# Design review: a nanobody against ribosomal protein L27

The nanobody covers a surface of strands and loops on 60S ribosomal protein L27 from Anaeramoeba flamelloides. This patch is largely hydrophobic, with leucine, methionine, proline and aromatic side chains lying alongside arginines and accessible backbone groups. Nothing here rests on measurement: the structures and the effects of edits are all computed predictions.

Target sequence: MNIYKEKKAVILLRGRFAGRKAVVIQNWDEANPKGYNFPHCLVVGIDHYPKKINRQMKKRQKARRSSVKPFVKVVNQAHLMPTRYNISLNVSKKKANLKLFGDVSTRSEMKKELKKALTKKYLNGKNKWLFTKLRF

Starting nanobody: QVQLQESGGGLVQPGGSLRLSCTASESISRLMLVGWYRQISGKERELVARIFLPPDMLDYSDSVKGRFTITRDNTKNTVYLQMNSLKRGDTAVYYCNAAFYRRGRIRDIWGQGTQVTVSS

Numbering is sequential along each chain and follows no antibody scheme. In the starting binder's CDR1, Met32 lies against target Met81 and Phe136, and Leu33 against target Leu13. In CDR2, Arg50 hydrogen-bonds to target Tyr4 and the backbone of target Gln77 and Ala78, while Phe52, Pro55, Met57 and Asp59 together cover target Ile3 and Met81 through Arg84. In CDR3, Tyr101 meets target Leu134 and Phe136, Ile106 meets target Leu13 and Gly19, and Asp108 forms a salt bridge with target Arg14.

Each mutant is built on and compared with the working design, meaning the best so far.

## R50L, F52W, P54L and M57Y

With R50L, F52W, P54L and M57Y in CDR2, predicted affinity is far lower, and the starting design stays. The mutant cannot be placed reliably, so only the old contacts offer clues. Leucine cannot reproduce the side-chain hydrogen bonds of binder Arg50, and the larger residues at 52, 54 and 57 may crowd the area around target Pro82.

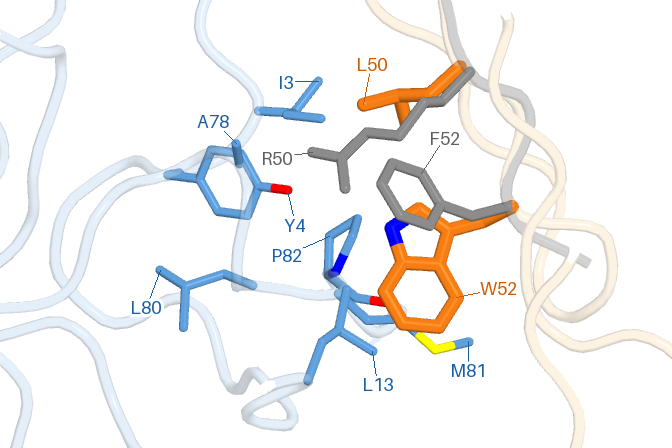
F52W and R50L, overlaid on the earlier pose near target Tyr4, Ala78, Met81 and Pro82, with old side chains in gray, new ones in orange and target residues in blue. Throughout, dashed lines are the polar contacts of just the one model drawn; the description keeps to bonds found in a majority of the models.

## M32F

M32F, in CDR1, is predicted to impair binding severely and is dropped. Binder Met32 rests against target Met81 and Phe136, whereas the mutant has no dependable bound structure. Both side chains are hydrophobic, so shape is the likely issue: methionine can bend into a space that a rigid ring cannot.

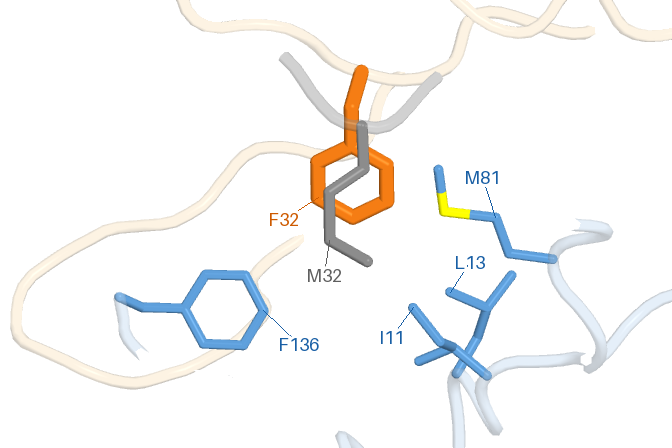
M32F beside target Ile11, Leu13, Met81 and Phe136.

## R50T

With R50T in CDR2, predicted affinity decreases sharply, so the arginine stays. The new contacts are uncertain, but threonine is probably too short to reach target Tyr4 and the backbone of target Gln77 and Ala78. Arginine suits such a site because it carries hydrogen-bond donors at the end of a long chain.

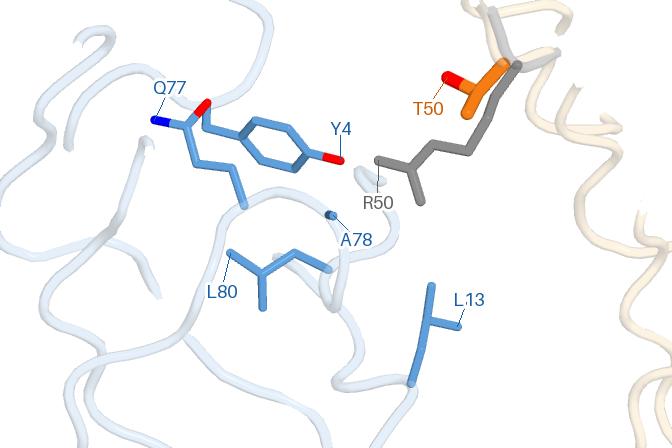
R50T superimposed on the earlier pose, with target Tyr4, Gln77 and Ala78.

## F52I, Y101R and D108V

The predicted effect of F52I, Y101R and D108V is strongly negative, and none is kept. No trustworthy complex emerges. The edits take aromatic rings away from target Met81 and Pro82 and from target Leu134 and Phe136, and remove the acid paired with target Arg14. Any of these losses could matter.

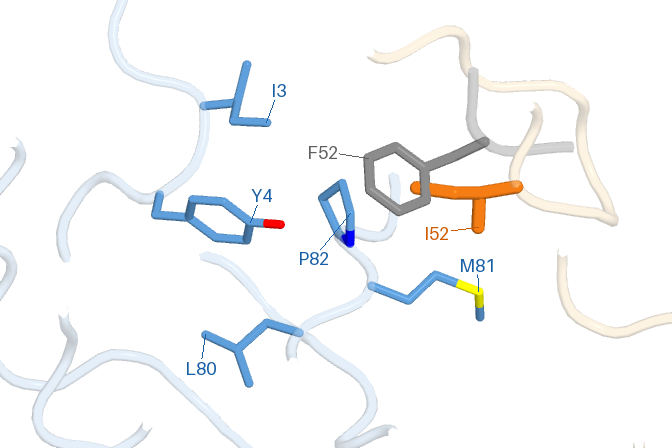
F52I near target Leu80, Met81 and Pro82.

## R50L, D59E and I106E

Together, R50L, D59E and I106E are predicted to diminish binding greatly, leaving the working design unchanged. How this mutant would sit is unclear. It gives up the hydrogen-bonding side chain of binder Arg50, lengthens the acid beside target Ile3, and puts a charge where isoleucine covered target Leu13 and Gly19. Burying a carboxylate on a nonpolar surface is generally costly.

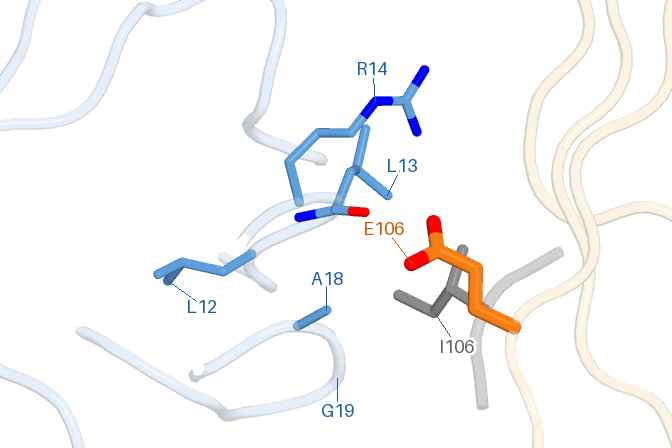
I106E laid over the earlier pose, beside target Leu13, Arg14 and Gly19.

## L33V, A99Y and D108E

With L33V, A99Y and D108E, predicted affinity is higher, and all three enter the working design. In CDR3, Ala99 has no stable contact, but Tyr99 lies against target Leu13 and hydrogen-bonds to target Arg14. Binder Glu108 preserves the salt bridge to that arginine. In CDR1, Val33 only grazes target Leu13, and elsewhere binder Pro55 loses contact with target Thr83. The tyrosine's contacts plausibly outweigh these losses, though the edits are not tested separately.

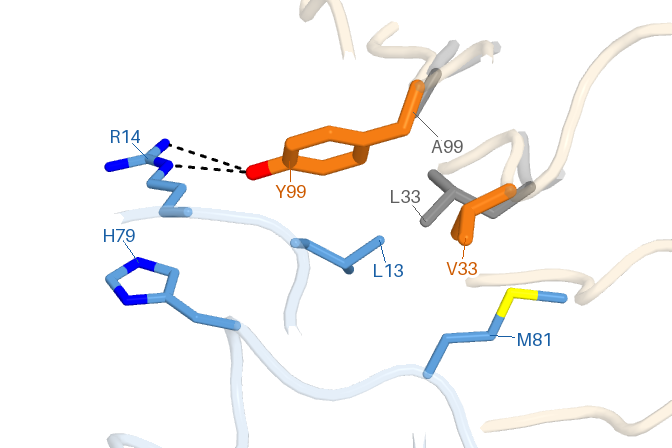
A99Y and L33V with target Leu13, Arg14, His79 and Met81.

## R30N, Y99D and E108D

R30N, Y99D and E108D have a large negative predicted effect and are discarded. The contacts do not readily explain it. Binder Asp99 still touches target Leu13, both new aspartates form salt bridges with target Arg14, and binder Arg50 gains a hydrogen bond to the backbone of target Leu80. Binder position 30 has no lasting contact before or after. Perhaps a small acid covers the leucine less well than a ring, or the two acids repel each other.

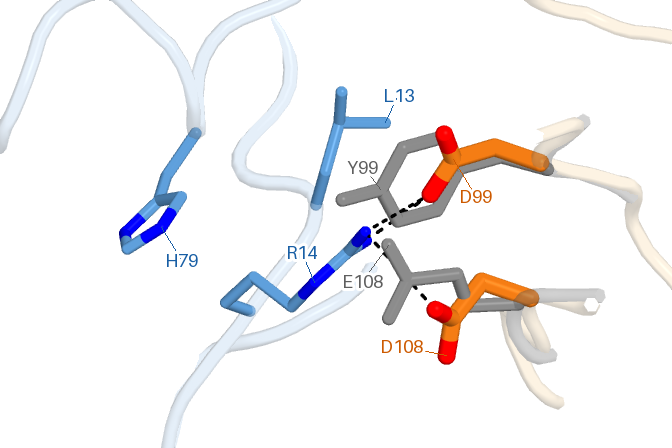
Y99D and E108D beside target Leu13, Arg14 and His79.

## V33Y, Y101L, I106P and E108K

Combining V33Y, Y101L, I106P and E108K is predicted to impair binding heavily, so the working design stands. The bound arrangement is unresolved. Binder Tyr101 lies on target Leu134 and Phe136 and, in the working design, hydrogen-bonds to the former's backbone; leucine has neither its ring nor its hydroxyl. Binder Lys108 would face the like charge of target Arg14, while proline may distort CDR3 and tyrosine at 33 may crowd target Leu13.

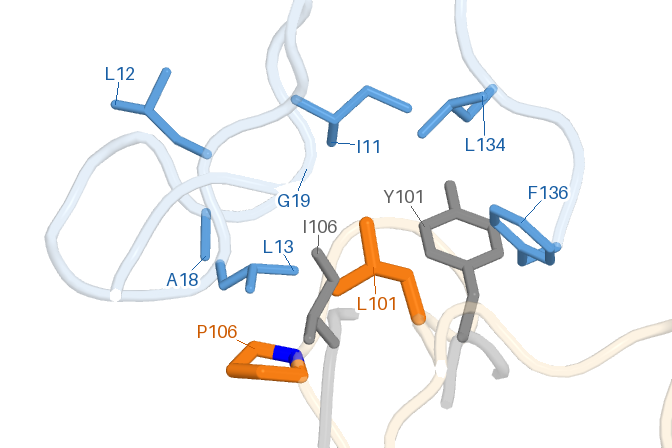
Y101L and I106P among target Leu13, Gly19, Leu134 and Phe136.

## F52L, Y99I, Y101F and I106L

For F52L, Y99I, Y101F and I106L, predicted affinity is much lower, and the set is dropped. Each new side chain keeps its predecessor's nonpolar partners, and binder Arg50 adds a hydrogen bond to the backbone of target Leu80. What disappears is the hydrogen bonding from binder Tyr99 to target Arg14 and from binder Tyr101 to the backbone of target Leu134. This suggests that the hydroxyls matter, although a poorer fit of either leucine could contribute.

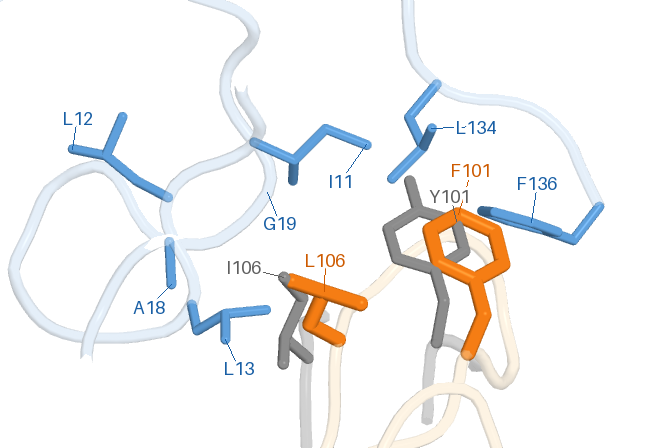
I106L and Y101F with target Leu13, Gly19, Leu134 and Phe136.

## L53H, Y101I, I106R and E108D

L53H, Y101I, I106R and E108D are predicted to diminish binding sharply and are not adopted. Without a reliable structure, the explanation is tentative. The binder again loses Tyr101, and its new Arg106 would bring positive charge onto target Leu13, near target Arg14. The acid at binder position 108 also shortens, and histidine replaces a CDR2 leucine that only brushes target Met81.

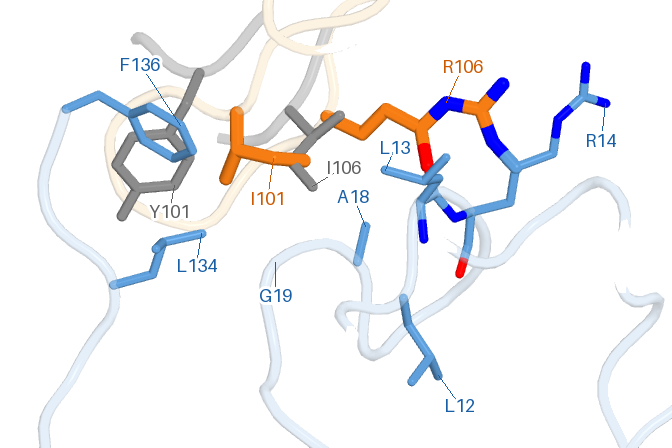
Y101I and I106R near target Leu13, Arg14, Leu134 and Phe136.

## M32Q, R50Y, F52L and L53W

With M32Q, R50Y, F52L and L53W, predicted affinity decreases steeply, and nothing carries forward. The mutant finds no well-defined placement. Glutamine puts a polar amide where methionine met target Met81 and Phe136, and tyrosine is unlikely to reproduce the hydrogen bonds of binder Arg50. The other two edits redistribute bulk beside target Met81.

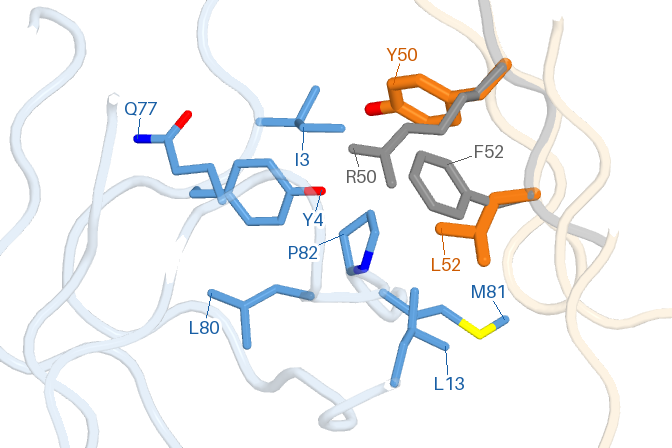
R50Y and F52L mapped onto the earlier pose, with target Tyr4, Gln77, Met81 and Pro82.

## P55L

P55L, in CDR2, is predicted to improve binding and joins the working design. By this stage binder Pro55 only skims target Arg84, whereas Leu55 lies along target Pro82, Thr83 and Arg84. The neighbouring binder Pro54 also gains contact with target Phe136. The benefit belongs to this one edit, probably because leucine reaches surface that the compact proline ring cannot.

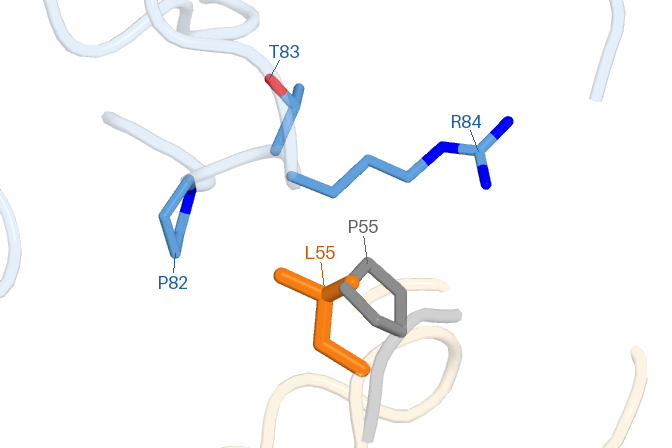
P55L alongside target Pro82, Thr83 and Arg84.

## M32L, R50N and L55R

For M32L, R50N and L55R, predicted affinity is far lower, and the working design is retained. The mutant's position on the target is too uncertain to assign contacts. Branched leucine may fit between target Met81 and Phe136 less easily than methionine, and asparagine probably falls short of target Tyr4 and the backbone that binder Arg50 reaches. Binder Arg55 would also place a positive charge next to target Arg84.

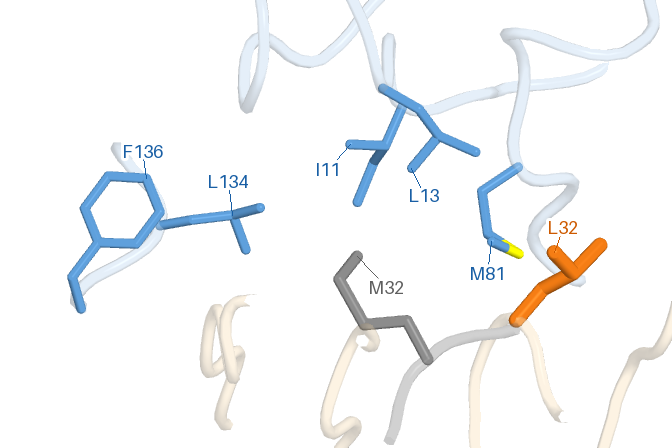
M32L among target Leu13, Met81, Leu134 and Phe136.

## R30S, V33P, P54Q and L55N

The predicted effect of R30S, V33P, P54Q and L55N is negative, so they are set aside. Binder Asn55 trades leucine's contact with target Pro82 through Arg84 for a hydrogen bond to the backbone of target Pro82. Binder Val33 by now touches target Leu13 and Met81, and proline keeps only the former. Binder Gln54 retains target Met81 and Phe136 as partners, while binder Ser30 loses a faint contact with the latter. The new hydrogen bond apparently does not repay the lost packing.

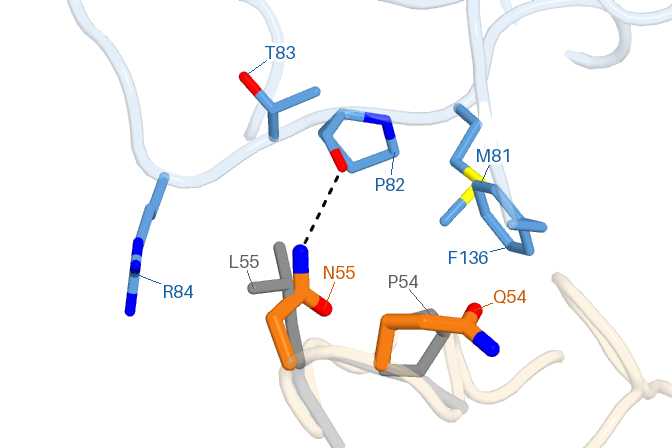
L55N and P54Q with target Met81, Pro82, Arg84 and Phe136.

## L31F, M57L, L58I and I106V

L31F, M57L, L58I and I106V are predicted to boost binding, and all four pass into the working design. Binder Val106 stays on target Leu13 but meets target Ala18 in place of Gly19. Binder Leu57 covers target Ile3 and Pro82 as methionine does, while binder positions 31 and 58 still only graze target Phe136 and Ile3, respectively. Elsewhere, binder Met32 gains target Leu13, and binder Arg50 loses its packing against target Ala78. A subtly better fit is plausible, but these small shifts single out no edit.

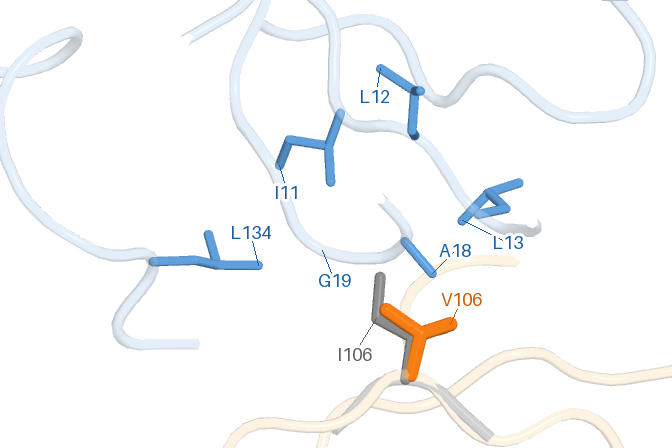
I106V beside target Leu13, Ala18 and Gly19.

## F52L, I58L, D59G and Y99F

With F52L, I58L, D59G and Y99F, predicted affinity decreases greatly, and none is kept. Binder Leu52 holds target Pro82 but loses target Met81, and binder positions 58 and 59 fall away from target Ile3. Binder Phe99 rests against target Leu13 and Arg14 without tyrosine's hydrogen bond. Binder Pro54 also loses target Phe136, although binder Arg50 regains its packing against target Ala78. Several losses probably add up.

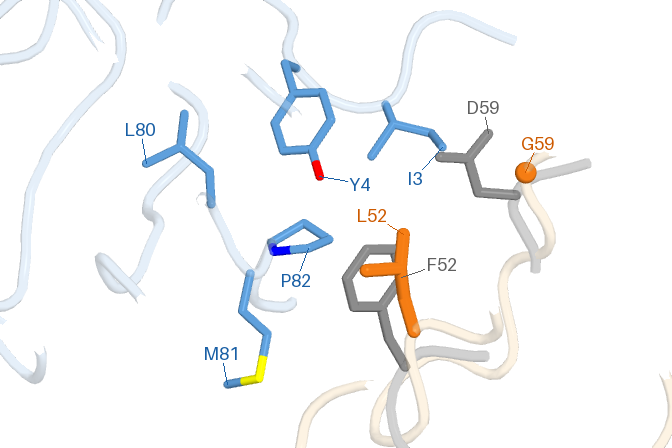
F52L and D59G near target Ile3, Tyr4, Met81 and Pro82.

## I58V

I58V leaves predicted affinity essentially unchanged, and the working design keeps isoleucine. Binder Ile58, in CDR2, only brushes target Ile3, and valine makes no persistent contact, so the missing carbon seems to contribute little.

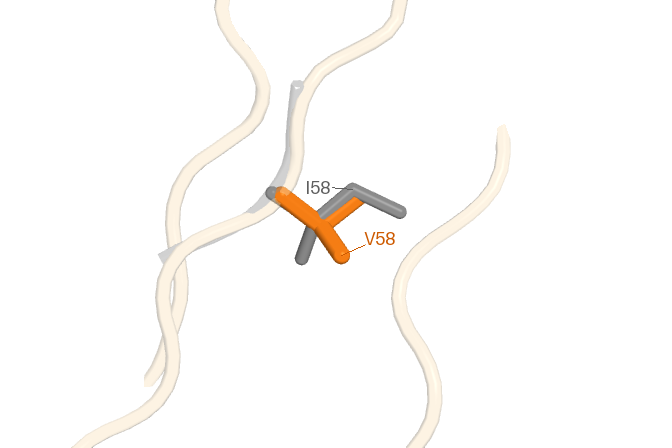
I58V, with no target residue close enough to be drawn.

## The final design and what the target wants

The best design carries L31F, L33V, P55L, M57L, L58I, A99Y, I106V and D108E. Its predicted affinity is far higher than the starting nanobody's, and its interface is modelled with confidence.

Final nanobody: QVQLQESGGGLVQPGGSLRLSCTASESISRFMVVGWYRQISGKERELVARIFLPLDLIDYSDSVKGRFTITRDNTKNTVYLQMNSLKRGDTAVYYCNAYFYRRGRVREIWGQGTQVTVSS

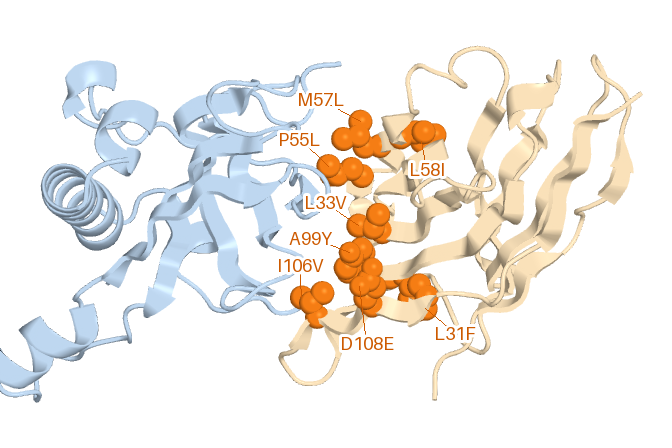
The final complex, with the target in pale blue, the binder in pale orange and side chains that differ from the start as orange spheres.

The predictions favor closely fitted nonpolar side chains over target Leu13, Met81, Pro82 and Phe136. The binder supplies a flexible Met32, an aromatic Phe52, Pro54, leucines at 55 and 57, and compact valines at 33 and 106.

They also favor specific polar links. Binder Arg50 reaches target Tyr4 and the backbone of target Gln77 and Ala78, binder Tyr99 and Glu108 engage target Arg14, and binder Tyr101 bonds to the backbone of target Leu134. Single edits support binder Met32, Arg50 and Leu55; the other preferences are inferred from combinations.

The predictions argue against replacing binder Arg50, putting phenylalanine at 32, removing the ring at 52, or losing the hydroxyls at 99 and 101. Charge at 106 and positive charge facing target Arg14 or Arg84 also look best avoided.